# Nanobody variants against a bacterial enamine/imine deaminase

Target, a bacterial enamine/imine deaminase: MTIERIETSKRMSRIVKHNGTIYLCGQVCQDATKDITEQTQTMLDKVEALLLQAGSDKKHILSATIYVKDMSYFSEMNAVWDAWVIEGYAPARACVAAKMAREALLVEISVVAAEIQA

Starting nanobody, numbered sequentially along its chain: QVQLVETGGGLVQPGGSLRLSCTASGFPFKKYYMHWVRQAPGKGLEWLSGIFPYSGYAFYADSVKGRFTISRDNAKNTLYLQMNSLQPDDTAVYFCAKSNIGIRRGDFDYWGQGTQVTVSS

Here is the predicted structure of the unmutated complex.
Amino acid sequence: MTIERIETSKRMSRIVKHNGTIYLCGQVCQDATKDITEQTQTMLDKVEALLLQAGSDKKHILSATIYVKDMSYFSEMNAVWDAWVIEGYAPARACVAAKMAREALLVEISVVAAEIQA
Amino acid sequence: QVQLVETGGGLVQPGGSLRLSCTASGFPFKKYYMHWVRQAPGKGLEWLSGIFPYSGYAFYADSVKGRFTISRDNAKNTLYLQMNSLQPDDTAVYFCAKSNIGIRRGDFDYWGQGTQVTVSS
């Protein structure tokens, strides 16, 4: 029943775990000078790295909310997403347009996942 | 034809360093998780390190953490392993491997021929 917080700063925790559920802080790309394809690729790498650190993996994602700067990016973002998702294990997903925290960011994701049971 | 070719092995004294290279061809290198594994004489395979395809995030086995550094150059289709503070029990054949799935949960689908590292005084 304990809330576990991992890599906690003043503003946020990168990972929060409670009752077998894992909440990741919002993830963005590694290099915002890159195009939507590359921003999505590195963003999803970072999601998977945090899931592994938290005792999960991309087969155990429950919910994914994707924010794109503009819906004109939707098709190219999806091409990366569709290649990344494991067949039969797609999460509950939403994708919406949103004004990003920095102008150069084209995409962000919020992920909730289940912890892998031993 | 998927090919992984390891180089840079050799004989080194305890406490020494070596840098291994693995040149990849026949597949889109930057899309795949890459790994280093080793096989000591008379032992099974030991996973050492893995690296994510796009971000370059790396994971290490406890036995090598702090001593070994994995890196990749996606423009040159090359994987590296920098090995420092080598000890005799690091003596093994070192293999480069590729995987479609994450570091701790995937099967390796291709392996190189290996390069011999021998740590001896």
């Amino acid at each position: 029943m304990t809330i576990e917080r991992i890599e906690t700063s003043k503003r946020m925790s990168r990972i929060v775990k409670h009752n077998g559920t894992i909440y990741l802080c919002g993830q963005v790309c590694q290099d915002a000078t890159k195009d939507i394809t590359e921003q999505t690729q590195t963003m999803l790498d970072k999601v998977e790295a945090l899931l592994l650190q938290a005792g999960s993996d991309k087969k155990h994602i429950l919910s994914a909310t994707i924010y794109v700067k503009d819906m004109s990016y939707f098709s190219e973002m999806n091409a990366v997403w569709d290649a990344w998702v494991i067949e039969g294990y797609a999460p509950a997903r939403a994708c919406v347009a949103a004004k990003m925290a920095r102008e150069a960011l084209l995409v962000e994701i919020s992920v909730v996942a289940a912890e892998i049971q031993a | 034809q998927v090919q992984l070719v390891e180089t840079g092995g050799g004989l080194v004294q305890p406490g020494g360093s070596l840098r291994l290279s693995c040149t990849a061809s026949g597949f889109p290198f930057k899309k795949y998780y890459m790994h280093w594994v080793r096989q000591a004489p008379g032992k099974g395979l030991e996973w050492l390190s893995g690296i994510f395809p796009y971000s370059g995030y790396a994971f290490y086995a406890d036995s090598v953490k702090g001593r070994f550094t994995i890196s990749r150059d996606n423009a040159k289709n090359t994987l590296y392993l920098q090995m420092n503070s080598l000890q005799p029990d690091d003596t093994a054949v070192y293999f480069c491997a590729k995987s479609n799935i994450g570091i701790r949960r995937g099967d390796f689908d291709y392996w190189g021929q290996g390069t011999q590292v021998t740590v001896s005084s």

All structures and outcomes here were computed, and none was measured.

## CDR2 aromatics and a CDR3 arginine

Round 1. With Y54N introduced in CDR2, the binder's predicted affinity fell. Y54 had rested against target helix residues Q41 and D45, with a backbone hydrogen bond to D45. The variant could not be placed reliably, perhaps because the small, polar asparagine offered too little packing surface.

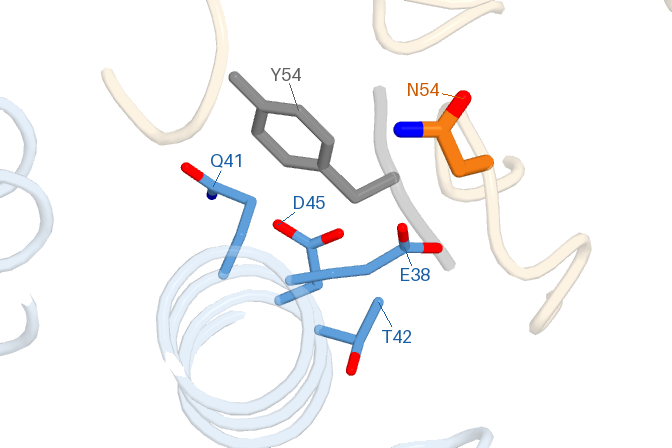
Y54N near target E38, Q41, T42 and D45, with the old side chain gray, the new one orange and target residues blue. Dashes in these pictures mark polar contacts in a single prediction; the description keeps to bonds found in a majority of the models.

Round 2. The F52T swap in CDR2 hurt predicted binding. F52 had spanned target helix residues D45, E48, A49 and L52. Threonine gave no dependable pose and was probably too short to cover that patch.

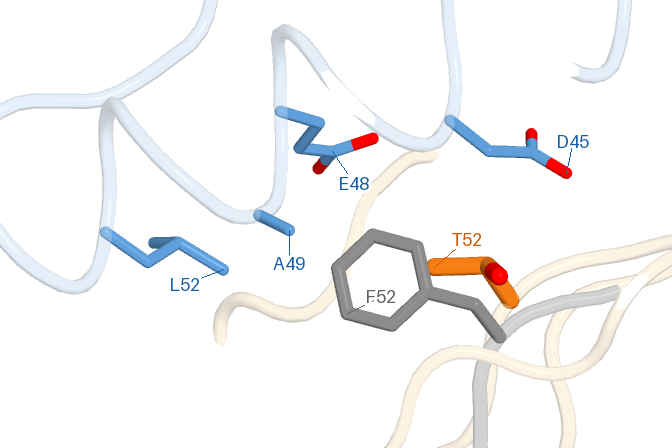
F52T with target D45, E48, A49 and L52.

Round 3. In the Y54L variant, modelled recognition of the target was poorer than in the starting design, still the best so far. Its placement was uncertain, but the result suggested that hydrophobicity alone could not replace the ring against target Q41 and D45.

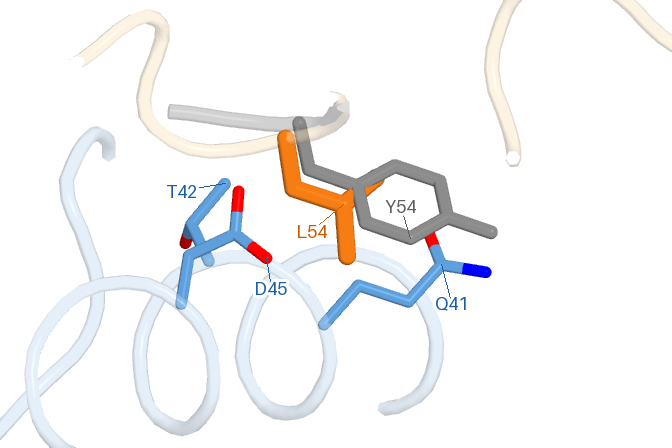
Y54L laid onto the earlier design's pose, with target Q41, T42 and D45.

Round 4. F52W appeared detrimental to computed binding. Tryptophan kept the position aromatic, yet no trustworthy pose emerged. Its double ring may have been too bulky for the space phenylalanine filled between target D45 and L52.

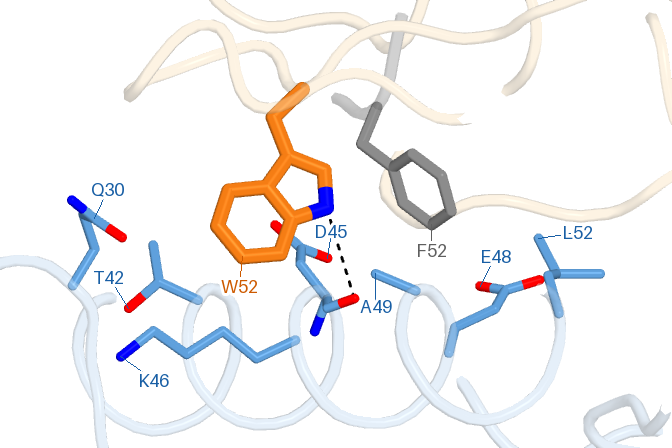
F52W with target Q30, T42, D45, K46, E48, A49 and L52.

Round 5. Taken alone, R105L in CDR3 was predicted to bind about as tightly as the best design so far. The salt bridge to target D57 disappeared, leucine found no lasting partner, and binder F52 lost touch with target L52. The bridge apparently added little, as is common for charge pairs exposed to water. The swap was not kept.

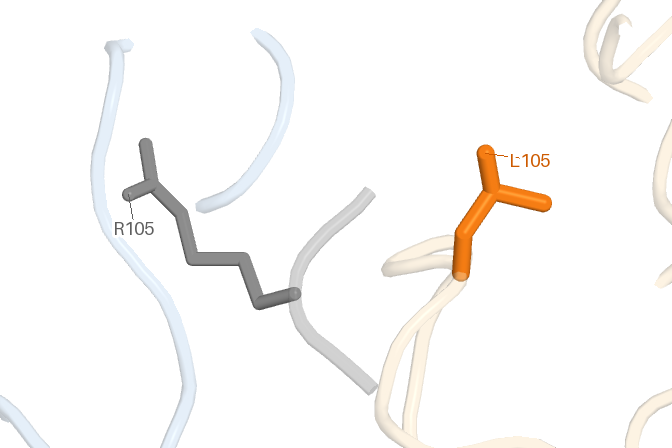
R105L with the old binder laid onto the new pose and no target residue close enough to draw.

Round 6. The binding outlook for F52H was computed to be strongly negative. No reliable pose replaced phenylalanine's packing along the target helix. Histidine is a smaller, more polar ring, and likely a poor partner for the nonpolar target residues A49 and L52.

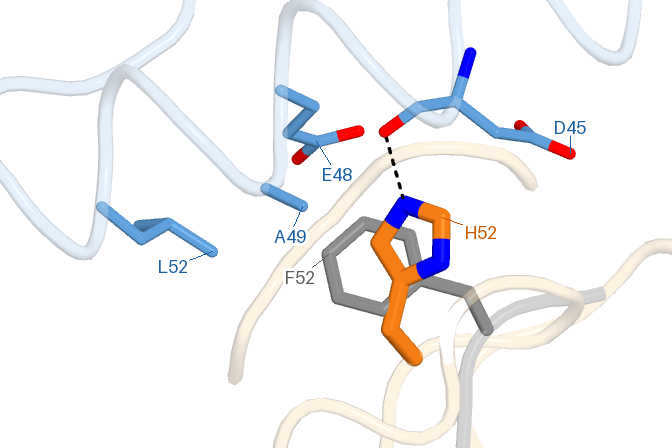
F52H with target D45, E48, A49 and L52.

## Along CDR2 and at the base of CDR3

Round 7. With Y57I introduced in CDR2, predicted affinity rose sharply, and the variant became the best design so far. Both side chains lay against target K46 and A49, so the partners alone did not explain the gain. A compact, branched side chain may have fitted better against alanine's methyl group and lysine's hydrocarbon stem.

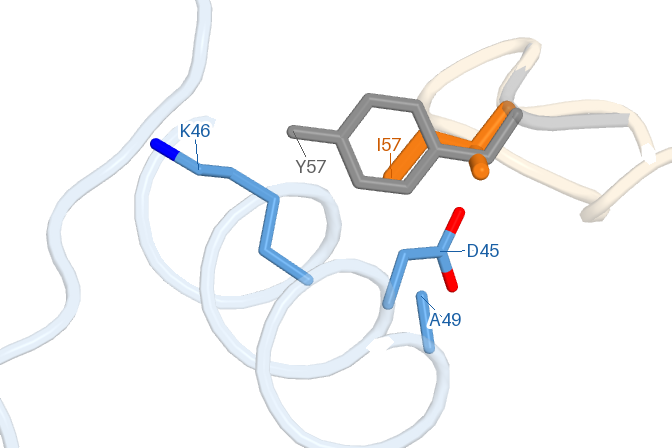
Y57I with target D45, K46 and A49.

Round 8. The F108I swap in CDR3 helped predicted binding and was carried forward with Y57I. Neither residue touched the target consistently. An indirect effect on the loop's shape was possible, but the contacts offered no explanation.

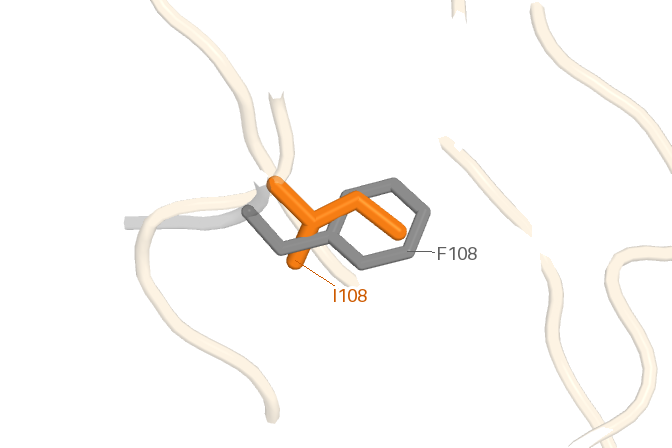
F108I, with no target residue close enough to draw.

Round 9. In the F59Y variant, modelled recognition roughly equalled that of the best design so far. This CDR2 phenylalanine had leaned on target A49 and L52, whereas tyrosine only grazed them. The added hydroxyl brought no evident benefit beside these nonpolar residues, and F59 stayed.

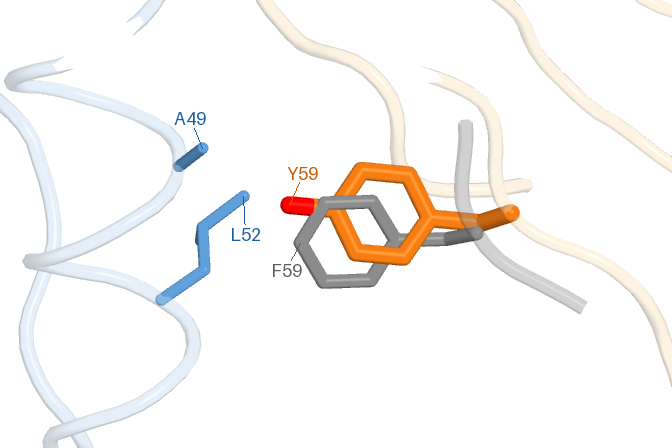
F59Y with target A49 and L52.

Round 10. Y54L, now alongside Y57I and F108I, appeared highly detrimental to predicted binding. Leucine still met target Q41 but lost both the packing and the backbone hydrogen bond with D45. The flat ring may have been needed to seat this stretch of CDR2 against the helix.

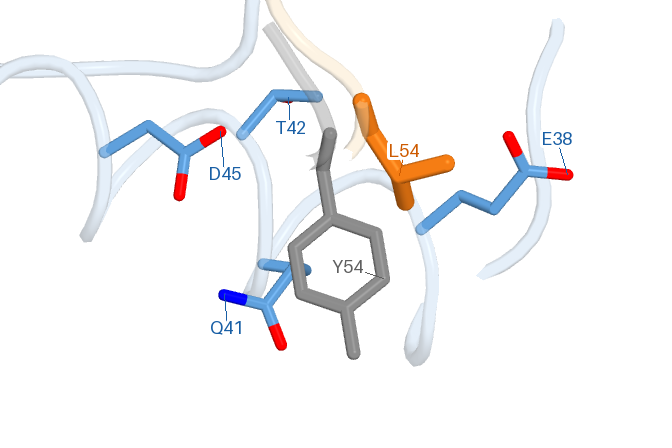
Y54L with target E38, Q41, T42 and D45.

Round 11. The F52S variant was expected to bind far less tightly than the best design so far. Serine traded packing against target D45, E48 and A49 for a hydrogen bond to D45, and the binder shifted. Its Y33 left target E48 to hydrogen-bond with Q41 and D45, its P53 settled against target Q41, and its Y54 lost the backbone bond to D45. The new polar contacts apparently could not make up for the missing hydrophobic anchor.

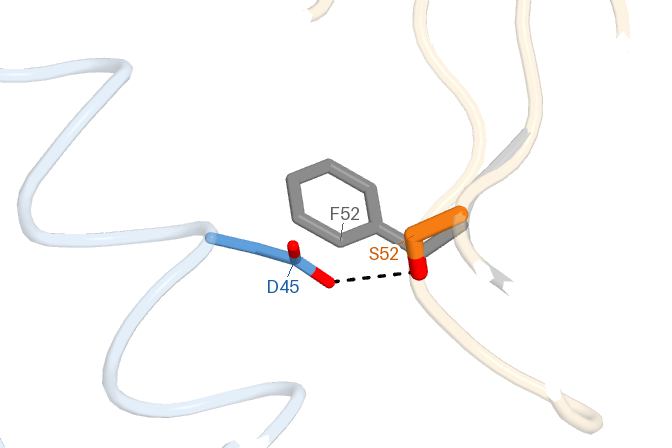
F52S with target D45, the old binder laid onto the new pose.

Round 12. For I57F, the computed binding outlook was strongly negative. Phenylalanine touched target K46 and A49, just as isoleucine had. Since tyrosine had also fared much worse than isoleucine here, the likely drawback was the ring's size or shape rather than the hydroxyl.

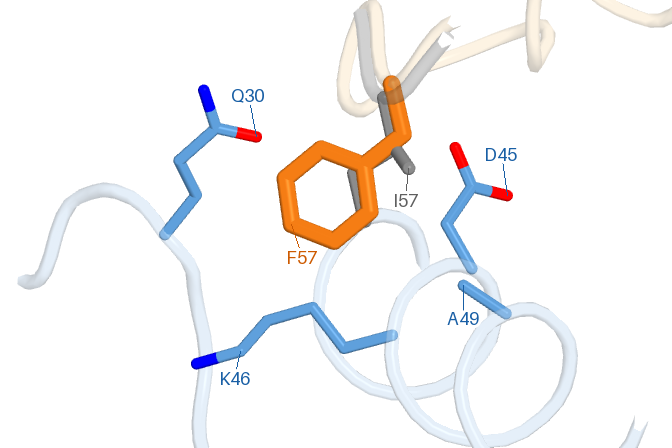
I57F with target Q30, D45, K46 and A49.

Round 13. With Y54T introduced, predicted affinity fell steeply. Threonine sat against target E38 and T42 instead of Q41 and D45, and the backbone hydrogen bond was gone. As with leucine, losing the hold on D45 seemed costly.

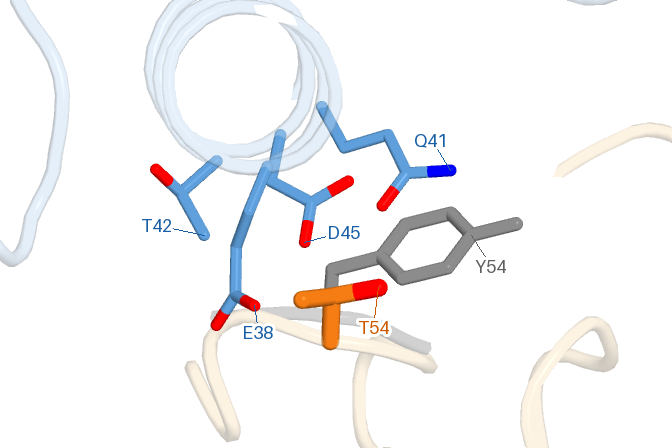
Y54T with target E38, Q41, T42 and D45.

## The middle of CDR3

Round 14. The I103L swap helped modelled binding and joined Y57I and F108I in the best design so far. Isoleucine had only brushed target L52, while leucine nestled against it. The two are the same size, so moving the branch farther from the backbone probably improved the hydrophobic fit.

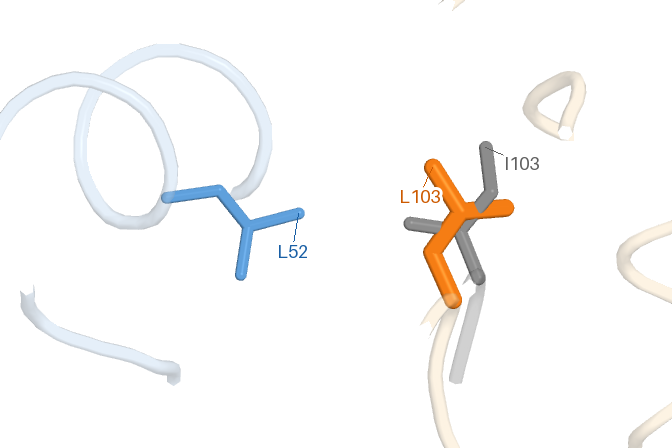
I103L with target L52.

Round 15. In the G102K variant, predicted recognition was far poorer than in the best design so far. Glycine had made only glancing contact with target E48, and lysine brought a positive charge close to target K59. Binder Y33 lost its hydrogen bond to target K58, and binder R104 its salt bridge to target D57. Charge repulsion, perhaps with the loss of glycine's flexibility, may have disturbed the loop.

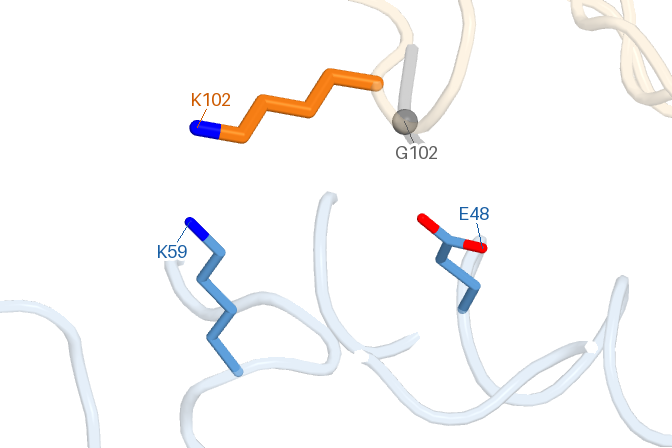
G102K with target E48 and K59.

## CDR1 and CDR2 against the target helix

Round 16. F52L appeared inconsequential for computed binding and was not kept. The new leucine held on to target D45, E48 and A49, though it missed the target's own L52. Set beside threonine, tryptophan, histidine and serine, it suggested that this position needed a nonpolar side chain of moderate bulk, with or without a ring.

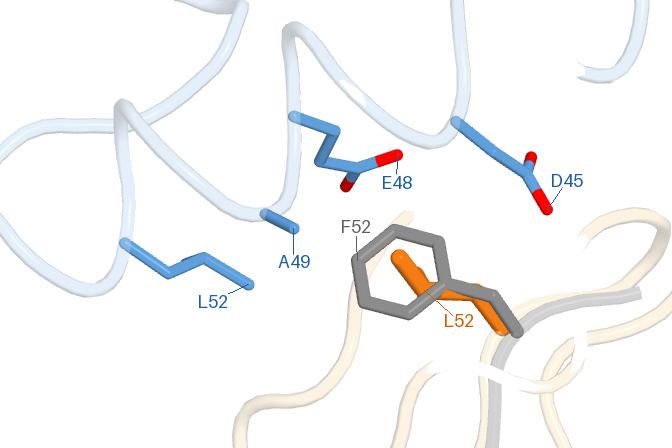
F52L with target D45, E48, A49 and L52.

Round 17. Taken alone, Y33T in CDR1 was predicted to bind less tightly than the best design so far. Tyrosine had lain against target E48 and hydrogen-bonded to both E48 and K58, whereas threonine, presumably too short, made no stable contact. In CDR3, N100 and G102 gained backbone hydrogen bonds to target K58 and E48 respectively, and I101 met target K58. These gains seemed insufficient, as binder F59 also came away from target A49 and binder L103 from target L52.

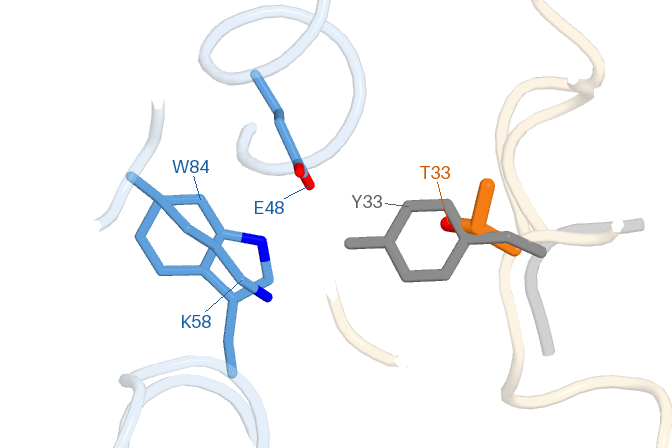
Y33T with target E48, K58 and W84.

Round 18. The predicted binding outlook for Y54F was about neutral, and Y54 stayed. Phenylalanine preserved the packing against target Q41 and D45 and the backbone hydrogen bond to D45. This pointed to the ring as the useful part of tyrosine, with the hydroxyl dispensable.

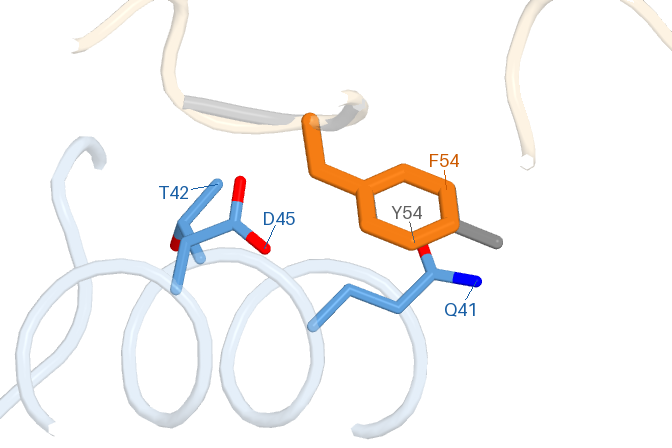
Y54F with target Q41, T42 and D45.

## The whole interface

The best design overall carried Y57I, F108I and I103L, and its predicted binding was far better than that of the start.

Final sequence: QVQLVETGGGLVQPGGSLRLSCTASGFPFKKYYMHWVRQAPGKGLEWLSGIFPYSGIAFYADSVKGRFTISRDNAKNTLYLQMNSLQPDDTAVYFCAKSNIGLRRGDIDYWGQGTQVTVSS

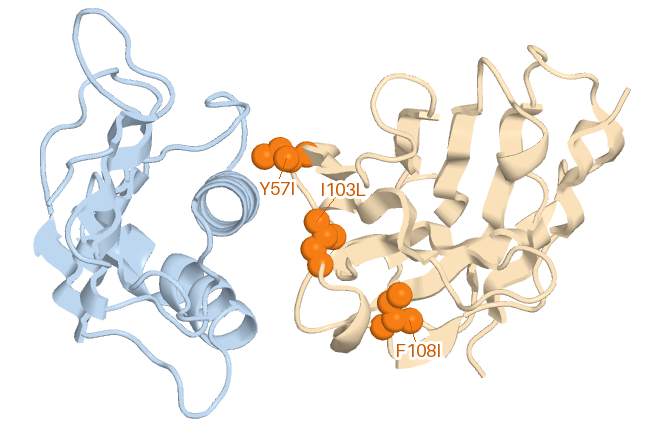
The final complex, with the target pale blue, the binder pale orange and side chains that differ from the start as orange spheres.

The predictions favored a binder that covered the target's helical face from Q41 to L52 with closely fitting, largely nonpolar side chains. In CDR2, that meant phenylalanine or leucine at 52, tyrosine or phenylalanine at 54 and 59, and isoleucine at 57. In CDR3, they favored leucine at 103 against target L52 and, for reasons the contacts left open, isoleucine at 108. Binder I101 added packing against target I86.

Polar contacts framed this patch. Binder Y33 reached target E48 and K58, binder S55 hydrogen-bonded to target Q30 and D45, and binder R104 paired with target D57. S55, I101 and R104 were never swapped, so their importance remained untested.

The predictions disfavored small, polar or oversized residues at binder position 52, the nonaromatic residues tried at 54, aromatic rings at 57, a short side chain at 33, and lysine at 102 beside target K59.